How does a small helical protein grip a surface made mostly of polar and charged side chains? The target here, a DUF4404 domain-containing protein from Verrucomicrobiota, offers a site of helices and a loop where arginines and glutamates lie close together and little is purely hydrophobic. Covering such groups strips them of water, a cost that an 80-residue minibinder must repay through hydrogen bonds, salt bridges and packing. All the structures and binding effects that follow are computed predictions, not measurements.

Target sequence: MSDERIEKIKSAVEAADHIPAEKKAELLEILANLQPAIAKVAETHPEDAHSIGQSVEVSAHAAAGENKRPERVERAMRELKESVKKFEASHPDLAAFVNRYSTLLSALGI

Starting binder sequence: SSEFLRDIFDALEYLRPFIRDDRDSILQLLLFLDIFEDNFPEYYDEFEDELDDIDDAIDDNDPRRVYYEFRDLLEKALAQ

Predicted structure:
Amino acid sequence: MSDERIEKIKSAVEAADHIPAEKKAELLEILANLQPAIAKVAETHPEDAHSIGQSVEVSAHAAAGENKRPERVERAMRELKESVKKFEASHPDLAAFVNRYSTLLSALGI
Amino acid sequence: SSEFLRDIFDALEYLRPFIRDDRDSILQLLLFLDIFEDNFPEYYDEFEDELDDIDDAIDDNDPRRVYYEFRDLLEKALAQ
């Protein structure tokens, strides 16, 4: 996930009025951890890293929106989890951050 | 319609030849839909049936149908 993509996502999260401030901080922290973990995948699997980054971008942007349809967030999260499955053994930090991310989005009622 | 709505339409048409039966195509189309809905909340209720049809295409894993239905929605929005 590129610096430009992460900054766009951060701006959308910061602008989201429906997300409590402490949950915004948790989400921003998880996104910051996901970025270098995805960059490690890109060293050997650049196409997979692109798909993982895209899934994070879509899910975070949809979660930050006020007029979201639950299908959109659910689909993006399913794609993210499926894309990460093959990296669970080789990139356990990535898998852990994705699980924390999924848990946080669920706790937000998204 | 607004100039930004035209920009979304033009971006979608630029994406057209790259849409494939894969998750990257679905994810890109989801991003465009989310951008449209965030920037044009006034159309969310107006085009509820069209958005429902698009959601059905997403559930069916059919990115070409998502593209065509979203394009048709945007054409209706631009015609206003």

In the starting model, binder helix 2 lays L27, L30, L31 and L33 across the target's helices. Binder Y44, in helix 3, reaches the target's loop, while helix 4 and the loop residue N61 face the target's R69, R72 and R75. Each variant is made from the best design so far, and a substitution is carried forward only if it improves the prediction.

In silico, D55Y should sharply lower affinity for the target. Binder D55, in helix 4, forms salt bridges with target R69 and R72, although it also lies near the like-charged E71. With tyrosine there, no reliable bound arrangement emerges. The attraction to the arginines probably outweighs any repulsion from the glutamate.

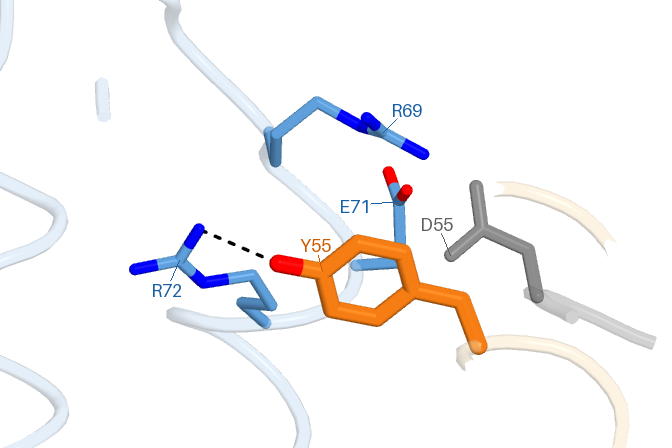
D55Y is shown with the old side chain in gray, the new one in orange, and target R69, E71 and R72 in blue. These views use one predicted model apiece and draw its polar contacts as dashes; only those that persist from model to model count as bonds in the text.

Against the best design so far, L33E is predicted to make a much poorer binder. Binder L33, in helix 2, rests against target R72. A glutamate might seem a natural partner for arginine, yet the variant cannot be placed with confidence. Arginine also offers a hydrocarbon stem, which may be better served here by a nonpolar neighbor.

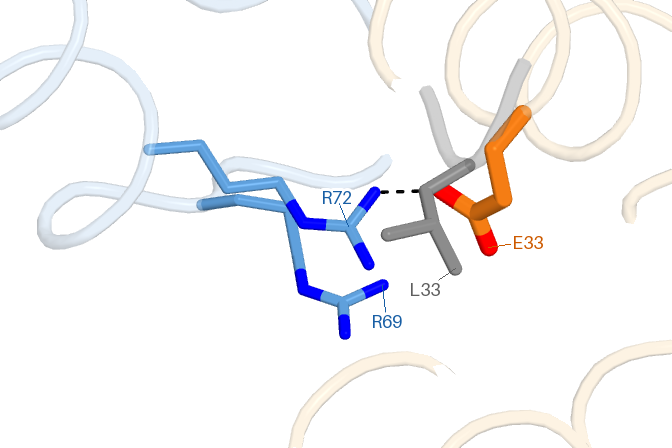
L33E is shown beside target R69 and R72.

Relative to the best design so far, I26D is predicted to strongly disfavor complex formation. Binder I26 only grazes target R75, so lost contacts hardly explain why the docking becomes uncertain. Possibly the isoleucine supports helix 2 within the binder's own fold, a job for which aspartate is poorly suited.

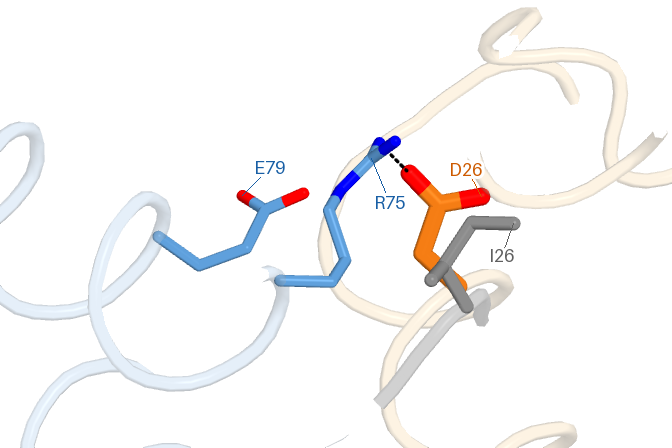
I26D is shown with target R75 and E79.

L27Y likely gives a far poorer binder than the best design so far, by prediction. Binder L27, in helix 2, nestles among target Q54, S55, V58 and E79. The tyrosine variant finds no convincing fit, which suggests that this space accepts a leucine but not a long, rigid ring.

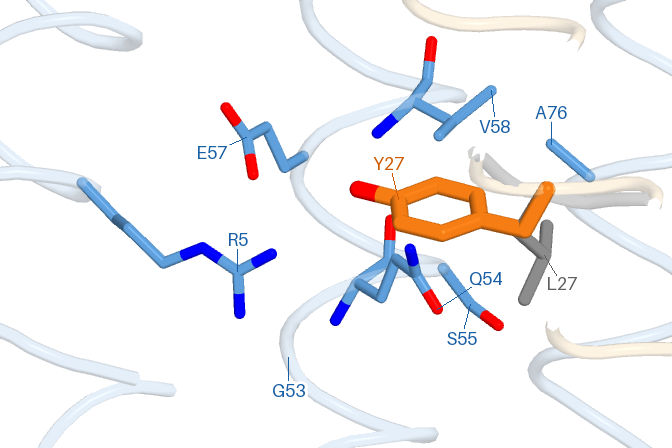
L27Y is laid onto the earlier design's pose, with target residues including Q54, S55, V58 and A76.

Taken on its own, N61Q appears in the model to disfavor binding strongly. From its loop, binder N61 makes a hydrogen bond to target R75. Glutamine keeps the amide, but the complex is no longer predicted with confidence. One extra methylene may be enough to put that amide out of position.

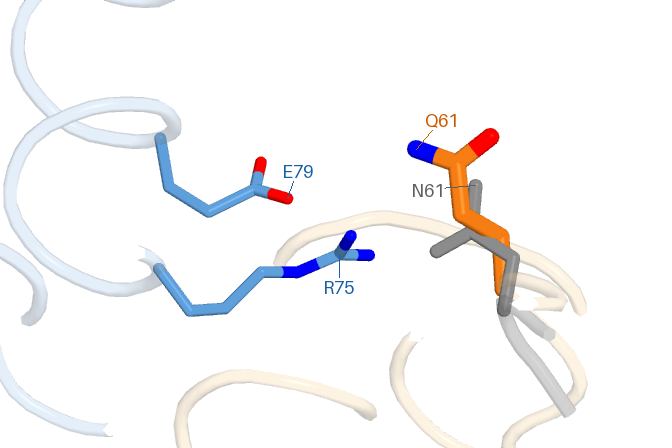
N61Q is shown near target R75 and E79.

In silico, D52Y should lower affinity. Binder D52, in helix 4, forms a salt bridge with target R69, whereas the tyrosine merely brushes that residue. Aromatic rings can stack on arginine, but this one apparently offers little in exchange for the charge.

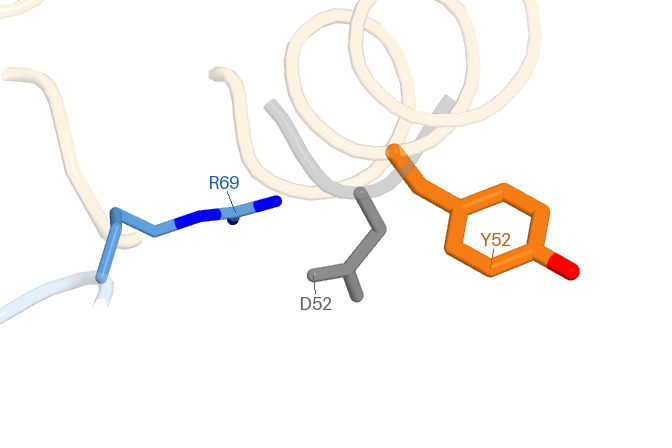
D52Y is shown with target R69.

Against the best design so far, D52Q is predicted to leave a poorer binder. Glutamine can hydrogen-bond but cannot reproduce the salt bridge to target R69, and this variant's placement is uncertain. Since both neutral replacements fall short, the negative charge is probably what matters.

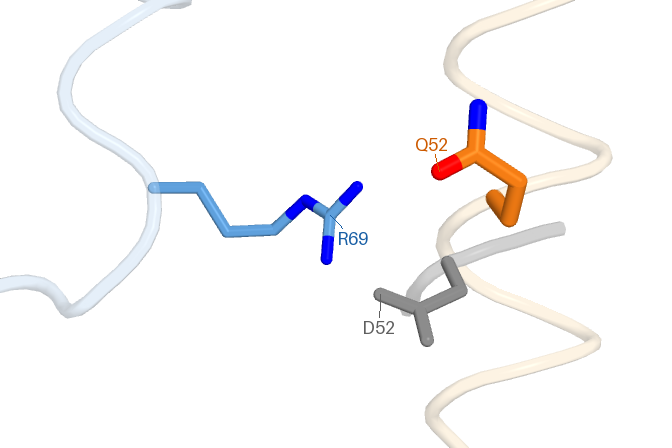
D52Q is shown with target R69.

Relative to the best design so far, R23M seems to disfavor the modelled complex. Binder R23, in helix 2, lies against target E79, pairs with its charge and hydrogen-bonds to target S83. Methionine is similarly long and flexible but cannot supply those polar links, and it yields no dependable binding geometry.

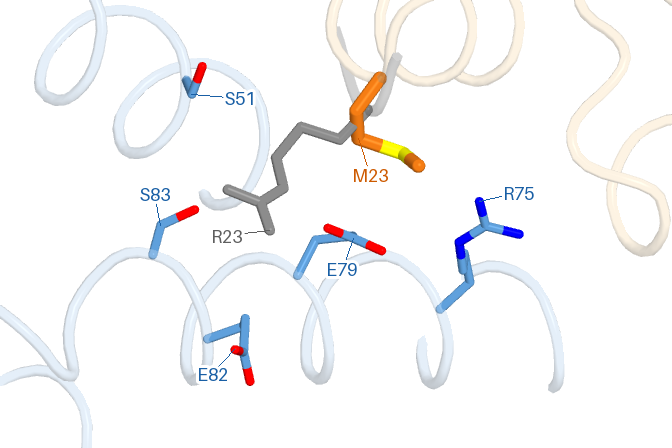
R23M is shown among target S51, R75, E79, E82 and S83.

I58E is expected to give a far poorer binder than the best design so far. Binder I58, in helix 4, packs against target R75 and hydrogen-bonds to it through the backbone. Glutamate could in principle keep the backbone bond, yet no trustworthy complex results. As at binder position 33, nonpolar packing beside an arginine seems worth more than an added charge.

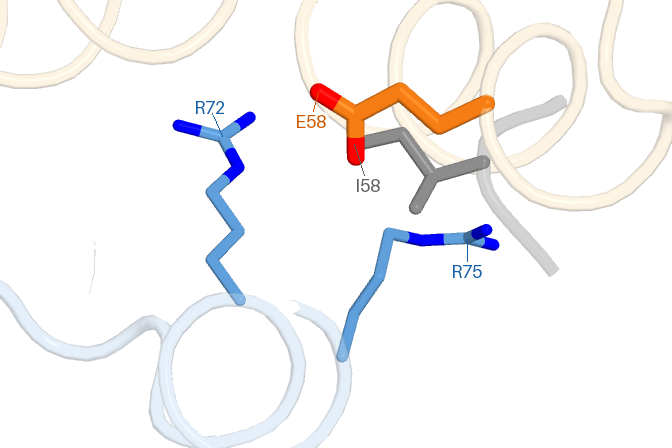
I58E is shown with target R72 and R75.

Taken on its own, R23V is predicted to favor binding strongly. Valine gives up the salt bridge to target E79 and the hydrogen bond to target S83, keeping only the packing against E79, so the contacts alone do not explain the gain. Nor is removing the charge sufficient, since methionine does that too. A compact, beta-branched side chain may settle here with less loss of flexibility. This variant becomes the best design so far.

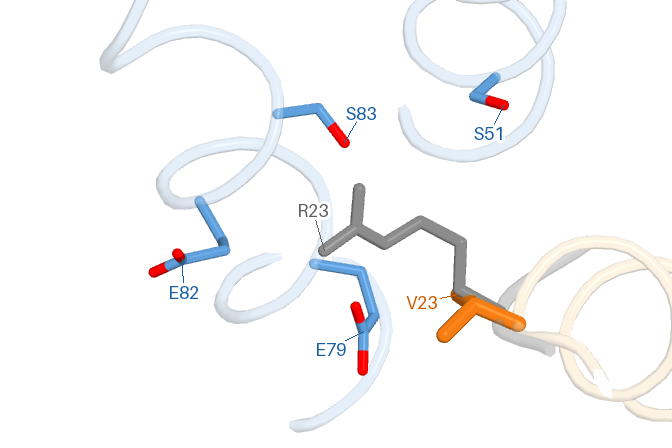
R23V is shown with target S51, E79, E82 and S83.

In silico, N61R, added to the R23V design, should greatly lower affinity. The asparagine that hydrogen-bonds to target R75 gives way to a long cation, and the binder no longer docks convincingly. Repulsion from R75 may contribute, but the glutamine result suggests that extra length is already a problem.

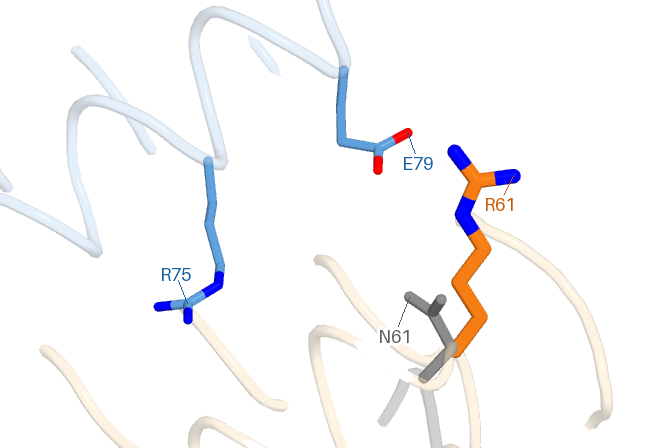
N61R is shown near target R75 and E79.

Against the best design so far, D38L is predicted to make a much poorer binder. Binder D38, in helix 2, skims target H61, G65 and E66. Leucine makes only glancing contact with H61 and G65, while binder L27 loses its packing on target A76. A plausible reading is that this edge position prefers a polar group and gives leucine little to bury itself against.

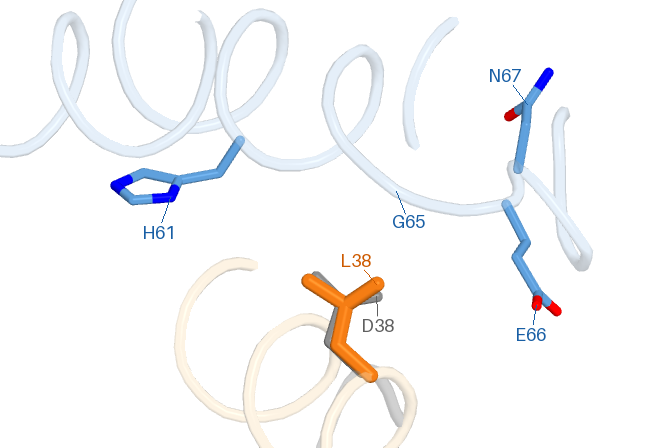
D38L is shown with target H61, G65, E66 and N67.

Relative to the best design so far, Y44F is computed to strongly disfavor complex formation. Binder Y44 lies along target K68 and R69 and hydrogen-bonds to R69. Phenylalanine loses that bond and sits against target N67 instead. Elsewhere, binder D34 gains a salt bridge to target K68, and binder L27 loses contact with target A76. The hydroxyl probably helps hold the ring in register on the target's loop.

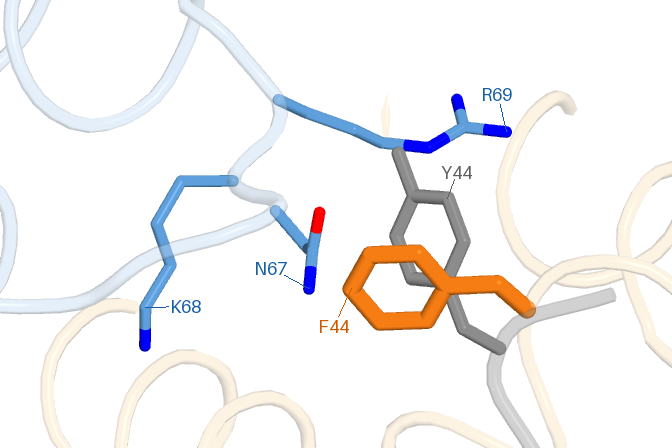
Y44F is shown against target N67, K68 and R69.

D34V likely gives a better binder than the best design so far, according to the prediction. Binder D34, in helix 2, hydrogen-bonds to target H61 and touches both H61 and A62. Valine drops the hydrogen bond, keeps the packing and extends it to target R72. The gain comes even though binder L27 loses contact with target S55 and A76, and binder L31 with target H61. A small nonpolar group may simply be cheaper to bury here than a carboxylate. The best design so far is now R23V+D34V.

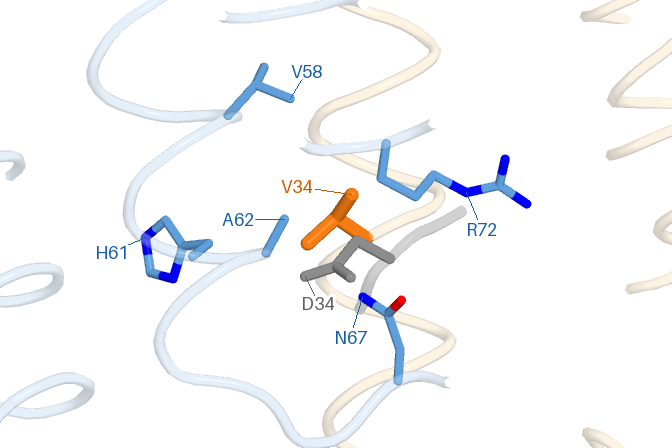
D34V is shown among target V58, H61, A62, N67 and R72.

Taken on its own, L27K appears in the model to disfavor binding strongly. Lysine retains leucine's packing against target Q54 and E79 and adds hydrogen bonds to target S51 and S55. However, binder V23 comes away from target E79, binder Q28 loses its hydrogen bond to target Q54, and binder L30 leaves target R75. The new bonds seem not to pay for burying a charge and disturbing the rest of the helix.

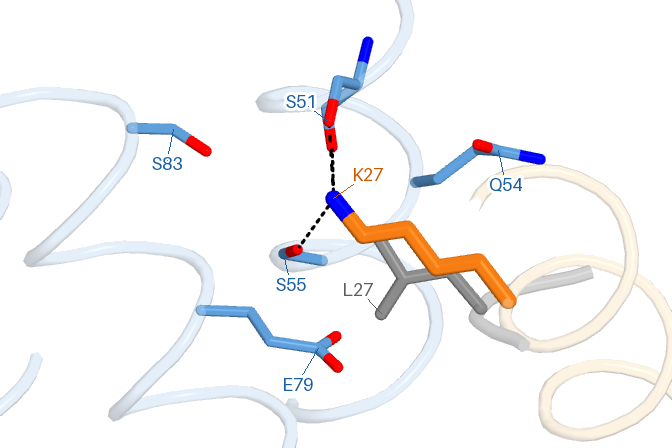
L27K is shown with target S51, Q54, S55, E79 and S83.

In silico, V34Y should lower affinity by a wide margin. Tyrosine touches the same target residues as valine, H61, A62 and R72, but the surrounding interface rearranges. Binder L27 trades target E79 for V58, and binder L30 trades target R75 for R72. Binder D55 gains packing on target R69, while binder Y44 loses a hydrogen bond to the backbone of target K68. The larger ring probably nudges the binder out of its preferred seat.

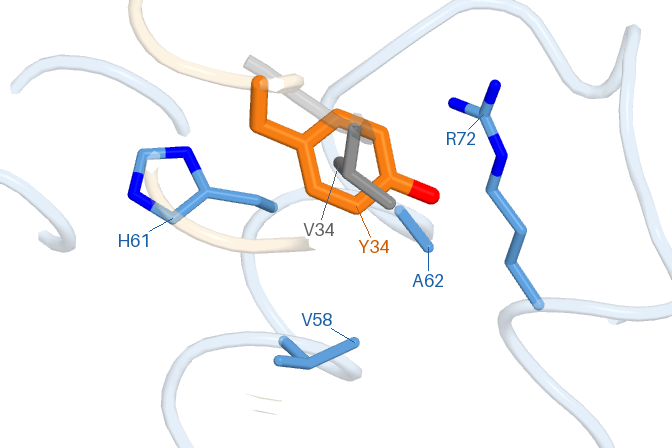
V34Y is shown with target V58, H61, A62 and R72.

Against the best design so far, V23I is predicted to leave binding about unchanged. Isoleucine rests on target E79 just as valine does. Both are beta-branched, which supports the idea that this shape matters more than hydrophobicity alone. Valine stays.

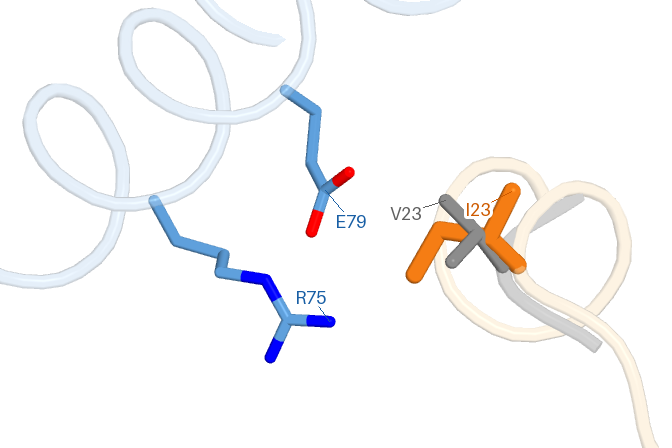
V23I is shown beside target R75 and E79.

Relative to the best design so far, D38N is predicted to favor complex formation. Where aspartate only brushes target H61, A62, G65 and N67, asparagine hydrogen-bonds to the backbone of H61, and binder E37 gains packing against target N67. An amide can donate a hydrogen bond to a backbone carbonyl, which neither a carboxylate nor a leucine side chain can do, and this may explain the gain. The substitution is kept.

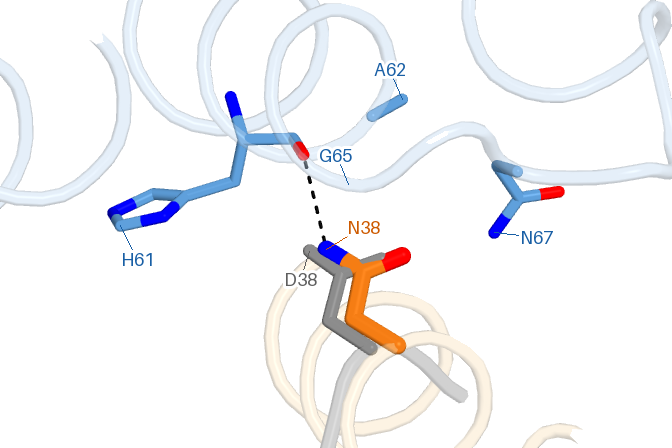
D38N is shown with target H61, A62, G65 and N67.

The best design overall is R23V+D34V+D38N. Its interface is modelled with confidence, and it is predicted to bind far better than the starting design.

Final binder sequence: SSEFLRDIFDALEYLRPFIRDDVDSILQLLLFLVIFENNFPEYYDEFEDELDDIDDAIDDNDPRRVYYEFRDLLEKALAQ

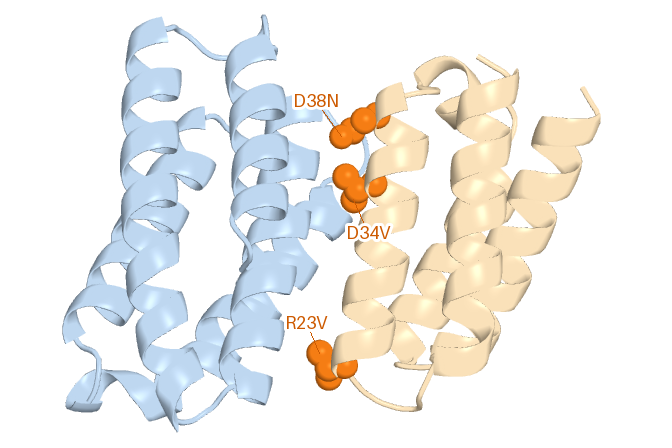
The final complex is shown with the target in pale blue, the binder in pale orange, and the side chains changed by R23V+D34V+D38N as orange spheres.

For this target, the predictions favor a binder whose helix 2 presents modestly sized aliphatic side chains. That means a beta-branched valine or isoleucine at position 23 against target E79, leucine at 27 against target Q54 and E79, leucine at 33 against target R72, and valine at 34 against target H61, A62 and R72. They also favor keeping binder I26, despite its slight contact, and binder I58, which packs against target R75.

Around this packing, the predictions favor closely fitted polar groups. Binder D52 pairs with target R69, and binder D55 with target R69 and R72. Asparagines at binder positions 38 and 61 reach the backbone of target H61 and target R75, respectively, and binder Y44 hydrogen-bonds to the target's loop. The changes to avoid in the binder, by prediction, are bulky rings at 27 or 34, new charges at 26, 27, 33 or 58, long flexible side chains at 23 or 61, leucine at 38, and loss of the hydroxyl at 44 or the acids at 52 and 55. Although the site is rich in charge, several of its charged residues appear best matched by a well-fitting nonpolar neighbor.